Variants of a minibinder against intraflagellar transport protein 22 homolog

A tryptophan on a β-strand marks the site considered here on intraflagellar transport protein 22 homolog, where it lies between an exposed strand edge and a short helical segment. A 65-residue minibinder was varied against this target, each variant being made from and compared with the best design so far, termed the parent sequence. All structures and effects described below were computed with a structural model and, although plausible, have not been verified by experiment.

Target sequence: MLKAKVLLVGPREAGKSVLANFVSESIEGIGSYVPTQGVRILEYEKPNLNGNSKGAACRLELWDCSGDQKFETCWPALMKDSHGVIIIFNPDMPSHLKEIEMWYSCFVQQQPLLDSQCLLVAHHKPGSTEDTENLSLAHPLNKLKLVHSNLEEDPEDVRMEFMKYFRSIINIINENREKEEMSIIS

Starting binder sequence: SNLTKEEYIKLWKKEYEEAKKEGKKFIIVMYNLSGEKFEGPLSKFDSIIEFVKKFDVKEFTLIIR

Here is the predicted structure of the unmutated complex.
Amino acid sequence: MLKAKVLLVGPREAGKSVLANFVSESIEGIGSYVPTQGVRILEYEKPNLNGNSKGAACRLELWDCSGDQKFETCWPALMKDSHGVIIIFNPDMPSHLKEIEMWYSCFVQQQPLLDSQCLLVAHHKPGSTEDTENLSLAHPLNKLKLVHSNLEEDPEDVRMEFMKYFRSIINIINENREKEEMSIIS
Amino acid sequence: SNLTKEEYIKLWKKEYEEAKKEGKKFIIVMYNLSGEKFEGPLSKFDSIIEFVKKFDVKEFTLIIR
Repeated sequence: MLKAKVLLVGPREAGKSVLANFVSESIEGIGSYVPTQGVRILEYEKPNLNGNSKGAACRLELWDCSGDQKFETCWPALMKDSHGVIIIFNPDMPSHLKEIEMWYSCFVQQQPLLDSQCLLVAHHKPGSTEDTENLSLAHPLNKLKLVHSNLEEDPEDVRMEFMKYFRSIINIINENREKEEMSIIS
Repeated sequence: SNLTKEEYIKLWKKEYEEAKKEGKKFIIVMYNLSGEKFEGPLSKFDSIIEFVKKFDVKEFTLIIR
């Protein structure tokens, strides 16, 4: 069974836990969205992530990581063996636009990850102003895939973009497994 | 308590194995001073312990349910 570890990181108040619950299809039993600070590991199976390649399901681990920098000492352990990083931010908050540069630097640039393994998610909270179509990110963030998330307006588009991202991560994992198997055989 | 870090982890692993046999599914490791948590499915015990090792493990409470 393929296992993929994807980190959900980003500034505080970005809506990471809401998106994590939505994507993992957590129905209830969570109470409020407001989890205790720290790290919350969500695990679920998605049979369609492999595009019908076989009967085996893919197990996806979403690591919902606190945006509070007091957990900074844990960050190397969060990053260990991760296959992808999703950086979630609120585009209506100017402080978030600056903060995501640090999140990218720490969680992507300091790992052997391709930029294609990083997804930026501009999450629009309910009642937000929507002048974000002119969102302009500084280099190198402007080279990353950016998805706008608005669960009030188009929740299925959000789900589709996350599924597309997860499939790309699974493809990278499969390609790496094939390379390793060829190396051993050779 | 004067247990070493390794002795605390060993006790927690014993509790984990018992909880696994009892069919419990969820683990929380909570920092006693602030209530901050590392949590997830029981199968992630080793991953969660790896976080706690970054701190003084005796400052944490293990909860399995």

Mutating binder Ser43 to Arg and Lys44 to Met greatly decreased predicted affinity. In the starting design, these loop residues met an acidic patch, Ser43 hydrogen bonding to target Glu43 and Lys44 lying against target Ile41 while forming a salt bridge with Glu61. The variant could not be placed reliably on the target. Loss of the salt bridge may have contributed, but the two mutations were not separated.

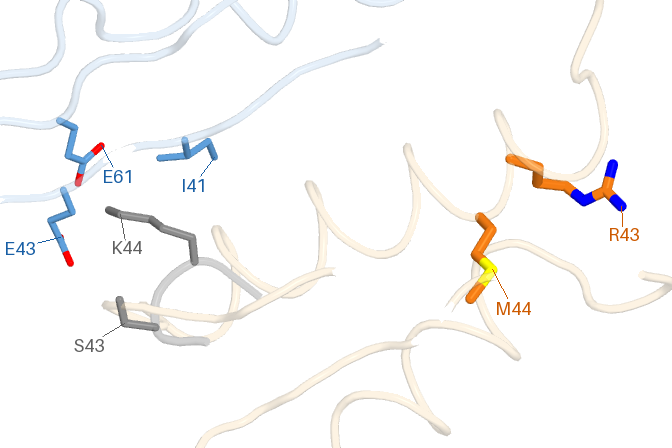
Binder Ser43 to Arg and Lys44 to Met, overlaid on the parent pose near target Ile41, Glu43 and Glu61, with old side chains in gray, new ones in orange and target residues in blue. Dashes in these pictures mark polar contacts in a single prediction; the discussion ignores those that don't recur across predictions.

The variant with binder Lys13 to Arg and Phe55 to Leu was predicted to bind more tightly and became the parent sequence. Position 13, in the first helix, made no consistent target contact with either side chain. Loop residue Leu55 rested against target Cys74, as the phenylalanine had, while binder Ser43 lost its hydrogen bond to target Glu43. These contacts did not explain the gain.

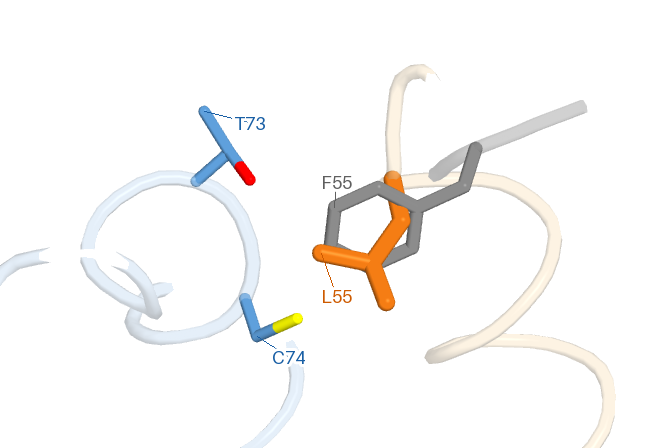
Binder Phe55 to Leu, beside target Thr73 and Cys74.

Binder Glu39 to Leu, combined with Phe51 to Tyr, was expected to reduce affinity sharply. Glu39, in the second strand, had made backbone hydrogen bonds to target Val39 and Ile41 and lain against Arg40. Phe51, in the second helix, had occupied a hydrophobic pocket formed by target Val39, Trp63, Cys74, Ala77 and Leu78. No dependable complex was obtained. Burying a hydroxyl group or removing an acid beside the arginine could each have been costly.

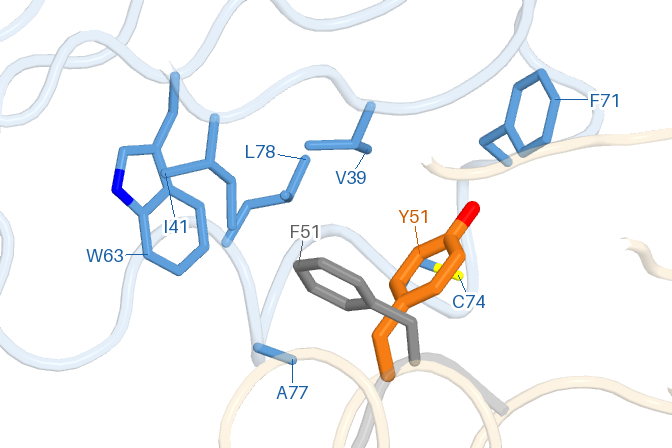
Binder Phe51 to Tyr, overlaid on the parent pose among target Val39, Trp63, Cys74, Ala77 and Leu78.

With binder Glu36 to Asn and Leu55 to His, predicted affinity decreased steeply. Glu36, in the second strand, had contacted target Lys70 and Phe71 and formed a salt bridge with the lysine, while Leu55 had touched target Cys74. The variant had no well-defined binding mode. It both removed a paired charge and made a hydrophobic contact more polar, so either mutation might have been responsible.

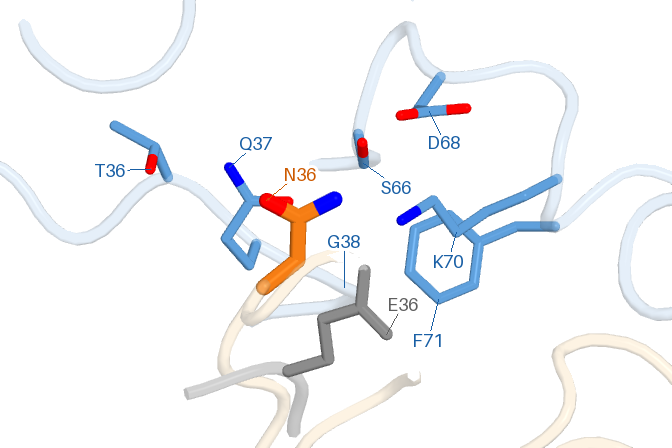
Binder Glu36 to Asn, overlaid on the parent pose near target Gln37, Asp68, Lys70 and Phe71.

Changing binder Tyr31 to Met was expected to enhance affinity, and the mutation was carried forward. Both side chains reached from the first strand to target Phe71. Elsewhere, binder Lys54 gained a contact with target Thr73, and binder Glu36 came near the like charge of target Asp68. The flexible methionine may have let the interface settle differently, although the contacts offered no clear cause.

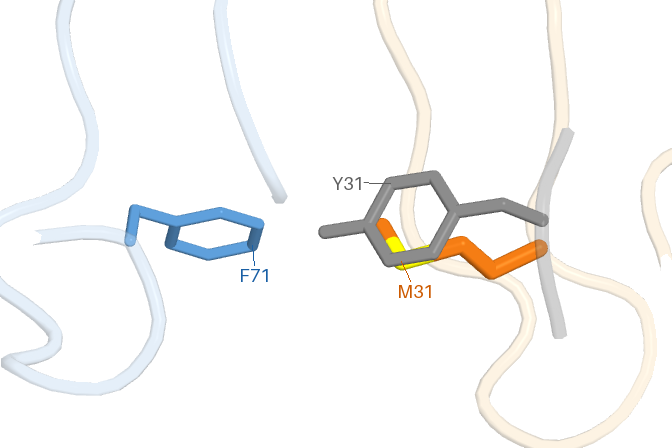
Binder Tyr31 to Met, beside target Phe71.

A variant carrying binder Lys44 to Ile and Leu55 to Pro was predicted to bind far more weakly. Lys44 had engaged target Ile41 and Glu61, and Leu55 had lain against target Phe71 and Cys74, but the variant's position on the target was uncertain. Isoleucine cannot form the salt bridge, and proline restricts the backbone and may have distorted the loop after the second helix.

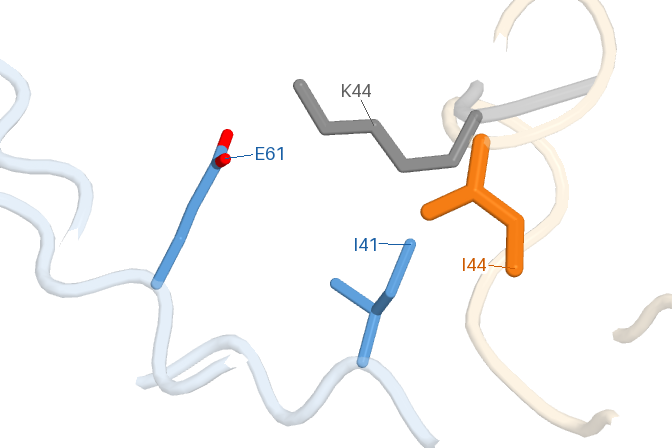
Binder Lys44 to Ile, overlaid on the parent pose near target Ile41 and Glu61.

The single binder mutation Phe51 to Asp caused a large decrease in predicted affinity. The phenylalanine had sat in the pocket around target Trp63, and no reliable arrangement of the two chains emerged with aspartate in its place. The likely reason was the cost of stripping water from a carboxylate among nonpolar side chains that offered it no compensating charge.

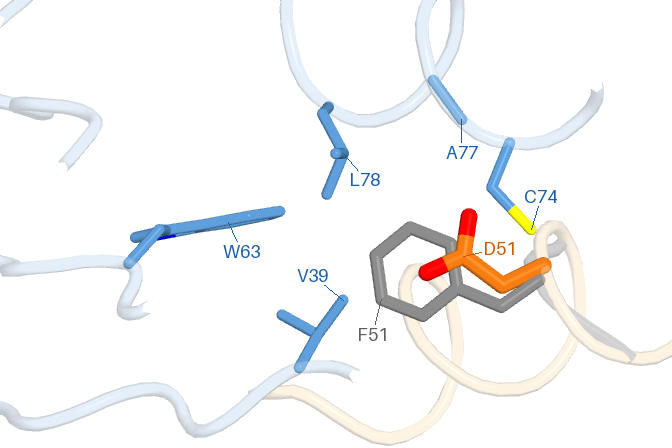
Binder Phe51 to Asp, overlaid on the parent pose among target Val39, Trp63, Cys74, Ala77 and Leu78.

Together, binder Glu36 to Tyr and Phe38 to Ala were expected to reduce affinity greatly. Glu36 had touched target Gln37 and Phe71 and paired with Lys70, while Phe38, on the same face of the strand, had covered target Gly38, Val39 and Phe71. The variant could not be modelled convincingly on the target, perhaps because it lacked the salt bridge, the aromatic packing or both.

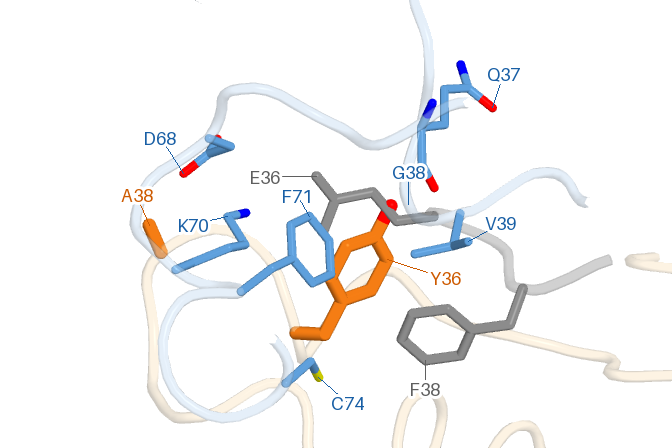
Binder Glu36 to Tyr and Phe38 to Ala, overlaid on the parent pose near target Gln37, Gly38, Val39, Lys70 and Phe71.

When binder Ser47 was mutated to Ile, predicted affinity decreased sharply. The serine, in the second helix, had only grazed target Trp63. The variant adopted a different pose, in which Ile47 had no persistent contact with the target. A bulky, β-branched side chain may not have fitted where the helix approached the tryptophan.

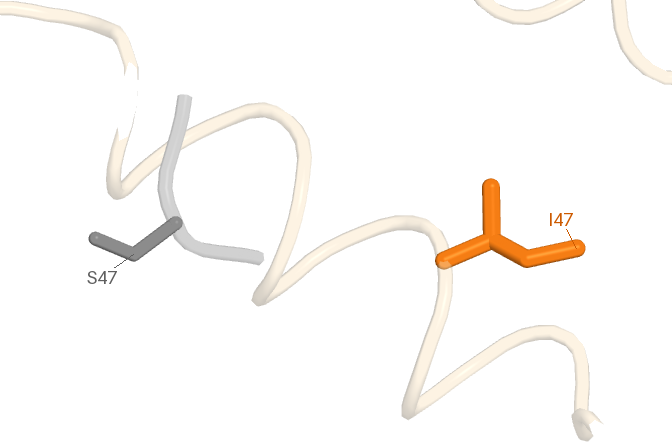
Binder Ser47 to Ile, with the parent binder overlaid on the variant's pose and no target residue near enough to be drawn.

Binder Phe51 to Val increased predicted affinity and was kept in the parent sequence. Valine retained the contacts with target Cys74, Ala77 and Leu78 but gave up those with Val39 and Trp63. Binder Ser47, Ile48 and Lys54 gained contacts with target Trp63, Ile41 and Ala77, respectively, although binder Leu55 left target Cys74. A smaller side chain that was still nonpolar apparently allowed more of the helix to settle against the target.

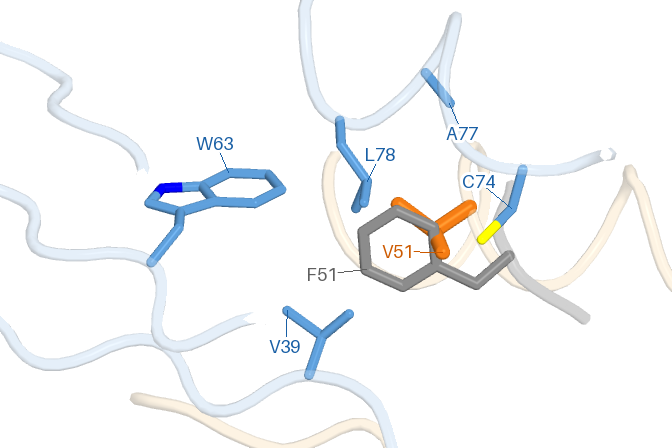
Binder Phe51 to Val, among target Val39, Trp63, Cys74, Ala77 and Leu78.

With Phe38 mutated to His, the binder was predicted to bind much more weakly. Histidine still touched target Gly38 and Val39 and added a hydrogen bond to the Val39 backbone, but it lost target Phe71. Binder Ile48 and Val51 also parted from target Ile41 and Ala77, respectively. The new hydrogen bond seemed a poor exchange for hydrophobic packing between the phenyl rings.

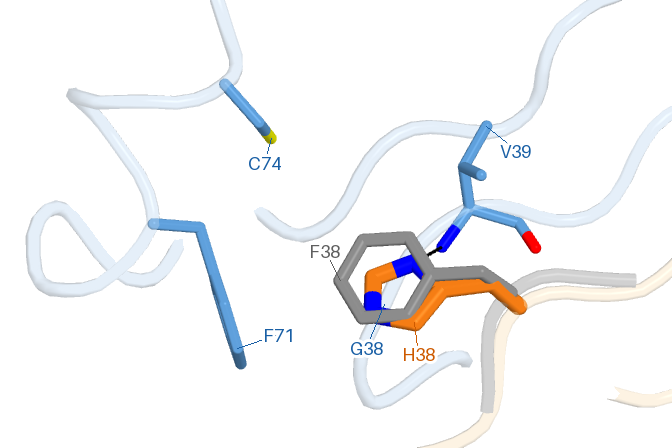
Binder Phe38 to His, near target Gly38, Val39, Phe71 and Cys74.

The binder mutation Lys44 to His was expected to reduce affinity. Histidine stayed against target Ile41 and Glu61 and formed a hydrogen bond to Glu43, but the salt bridge with Glu61 disappeared, as did the contacts of binder Val51 and Lys54 with target Ala77. Because histidine is mostly uncharged at neutral pH, this suggested that the acidic patch preferred a full positive charge.

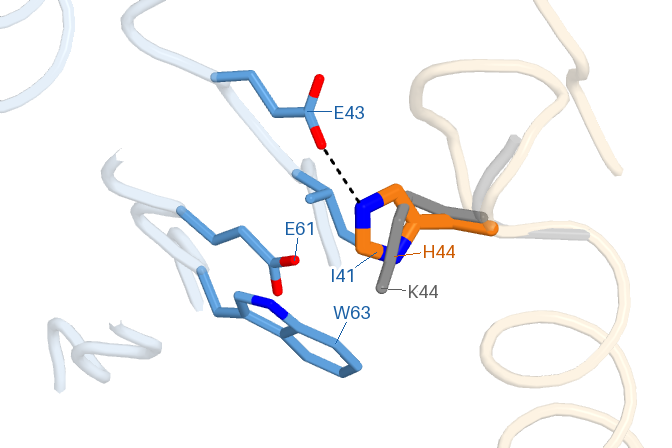
Binder Lys44 to His, near target Ile41, Glu43, Glu61 and Trp63.

For binder Val51 to Phe together with Phe60 to Leu, predicted affinity decreased. The restored ring reached target Val39 and Trp63 again, but binder Ile48 and Lys54 lost their contacts with target Ile41 and Ala77. Position 60, in the third strand, had no consistent target contact in either form. The result agreed with the earlier preference for valine, although an effect of Leu60 on the binder's fold could not be excluded.

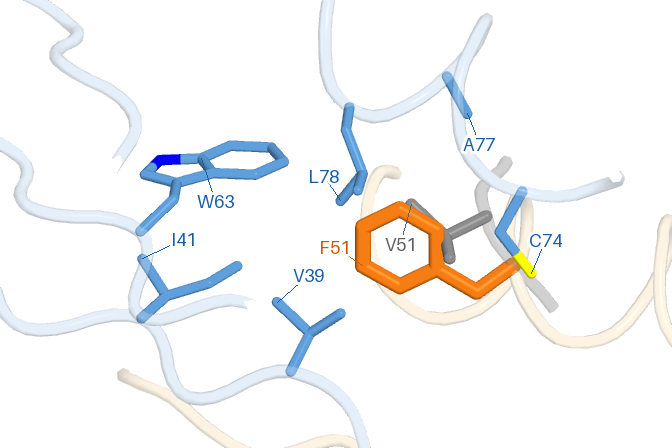
Binder Val51 to Phe, among target Val39, Ile41, Trp63, Cys74, Ala77 and Leu78.

The variant combining binder Phe38 to Tyr and Leu55 to Thr was predicted to bind far more weakly. Tyr38 kept target Gly38 and Val39 but not Phe71, and Thr55 also left Phe71, merely brushing target Thr73 and Cys74. Both mutations added a hydroxyl group where the parent had been nonpolar. The loss of packing around target Phe71 was a plausible cause, but could not be assigned to one mutation.

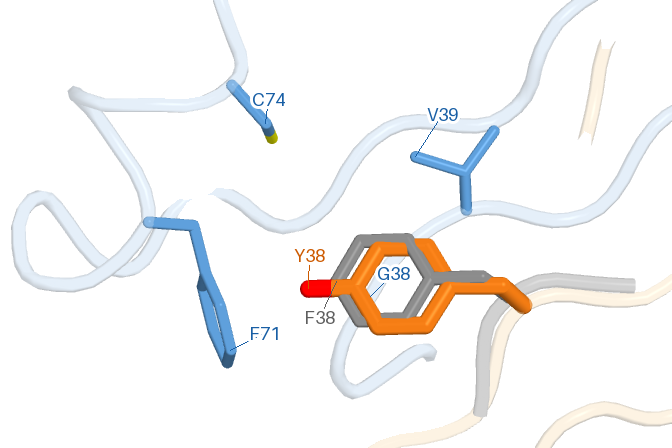
Binder Phe38 to Tyr, near target Gly38, Val39, Phe71 and Cys74.

Mutating binder Lys37 to Asn was expected to reduce affinity severely. Lys37 had formed backbone hydrogen bonds with target Gln37 and Val39, whereas the variant sat differently and Asn37 made no stable target contact. Backbone bonds alone did not explain a side-chain preference, but asparagine is less inclined to form β-strands and may have disturbed the pairing.

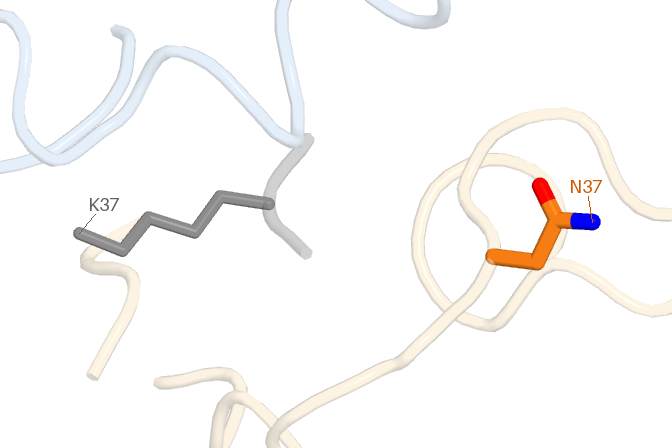
Binder Lys37 to Asn, with the parent binder overlaid on the variant's pose and no target residue near enough to be drawn.

Binder Met31 to Tyr with Lys54 to Arg increased predicted affinity, and both mutations were retained. Met31 had by then been only marginally in contact with target Phe71, whereas Tyr31 lay against both Lys70 and Phe71. Arg54, in the second helix, kept target Cys74 and Ala77 and exchanged Thr73 for Pro76. Binder Ser34 gained a hydrogen bond to target Lys70, and binder Leu55 and Phe60 met target Cys74 and Phe71, respectively. Since methionine had earlier been preferred at position 31, either that preference depended on the surrounding sequence or the arginine outweighed the reversion.

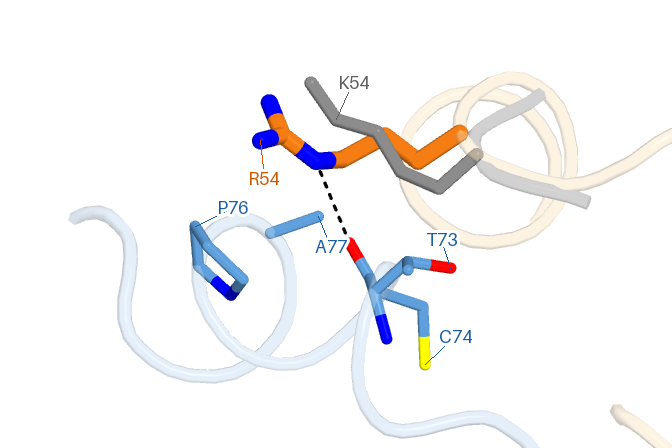
Binder Lys54 to Arg, near target Thr73, Cys74, Pro76 and Ala77.

This last variant was the best of the series. It differed from the starting design by Lys13 to Arg, Phe51 to Val, Lys54 to Arg and Phe55 to Leu, and it was predicted to bind far more tightly, through an interface modelled with confidence.

Final binder sequence: SNLTKEEYIKLWRKEYEEAKKEGKKFIIVMYNLSGEKFEGPLSKFDSIIEVVKRLDVKEFTLIIR

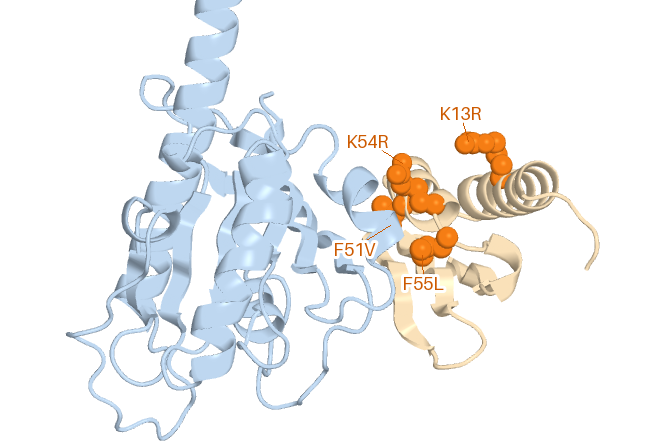
The final complex, with the target in pale blue, the binder in pale orange and the side chains that differ from the starting design as orange spheres.

Overall, the predictions favored a binder strand that paired with target Val39 and Ile41 through the backbone of positions 37 and 39, and that presented Phe38 to target Phe71. Binder Tyr31, Leu55 and Phe60 added to the packing around that ring. At binder position 51, a compact hydrophobic side chain suited the pocket beside target Trp63, accompanied by a small residue at 47 and a long one at 54 lying along the target helix. Salt bridges flanked this core, from binder Lys44 to target Glu61 and from binder Glu36 to target Lys70, although Glu36 was only ever mutated alongside another residue.

Single mutations in the binder argued against an acid at 51, a polar ring at 38, a bulky branched residue at 47, asparagine at 37 and, less strongly, loss of the positive charge at 44. Polar residues and proline at 55 were disfavored only in paired mutations. The predictions favored keeping the strand pairing and flanking charges intact around a nonpolar core, with side chains sized to let the whole helix rest on the target.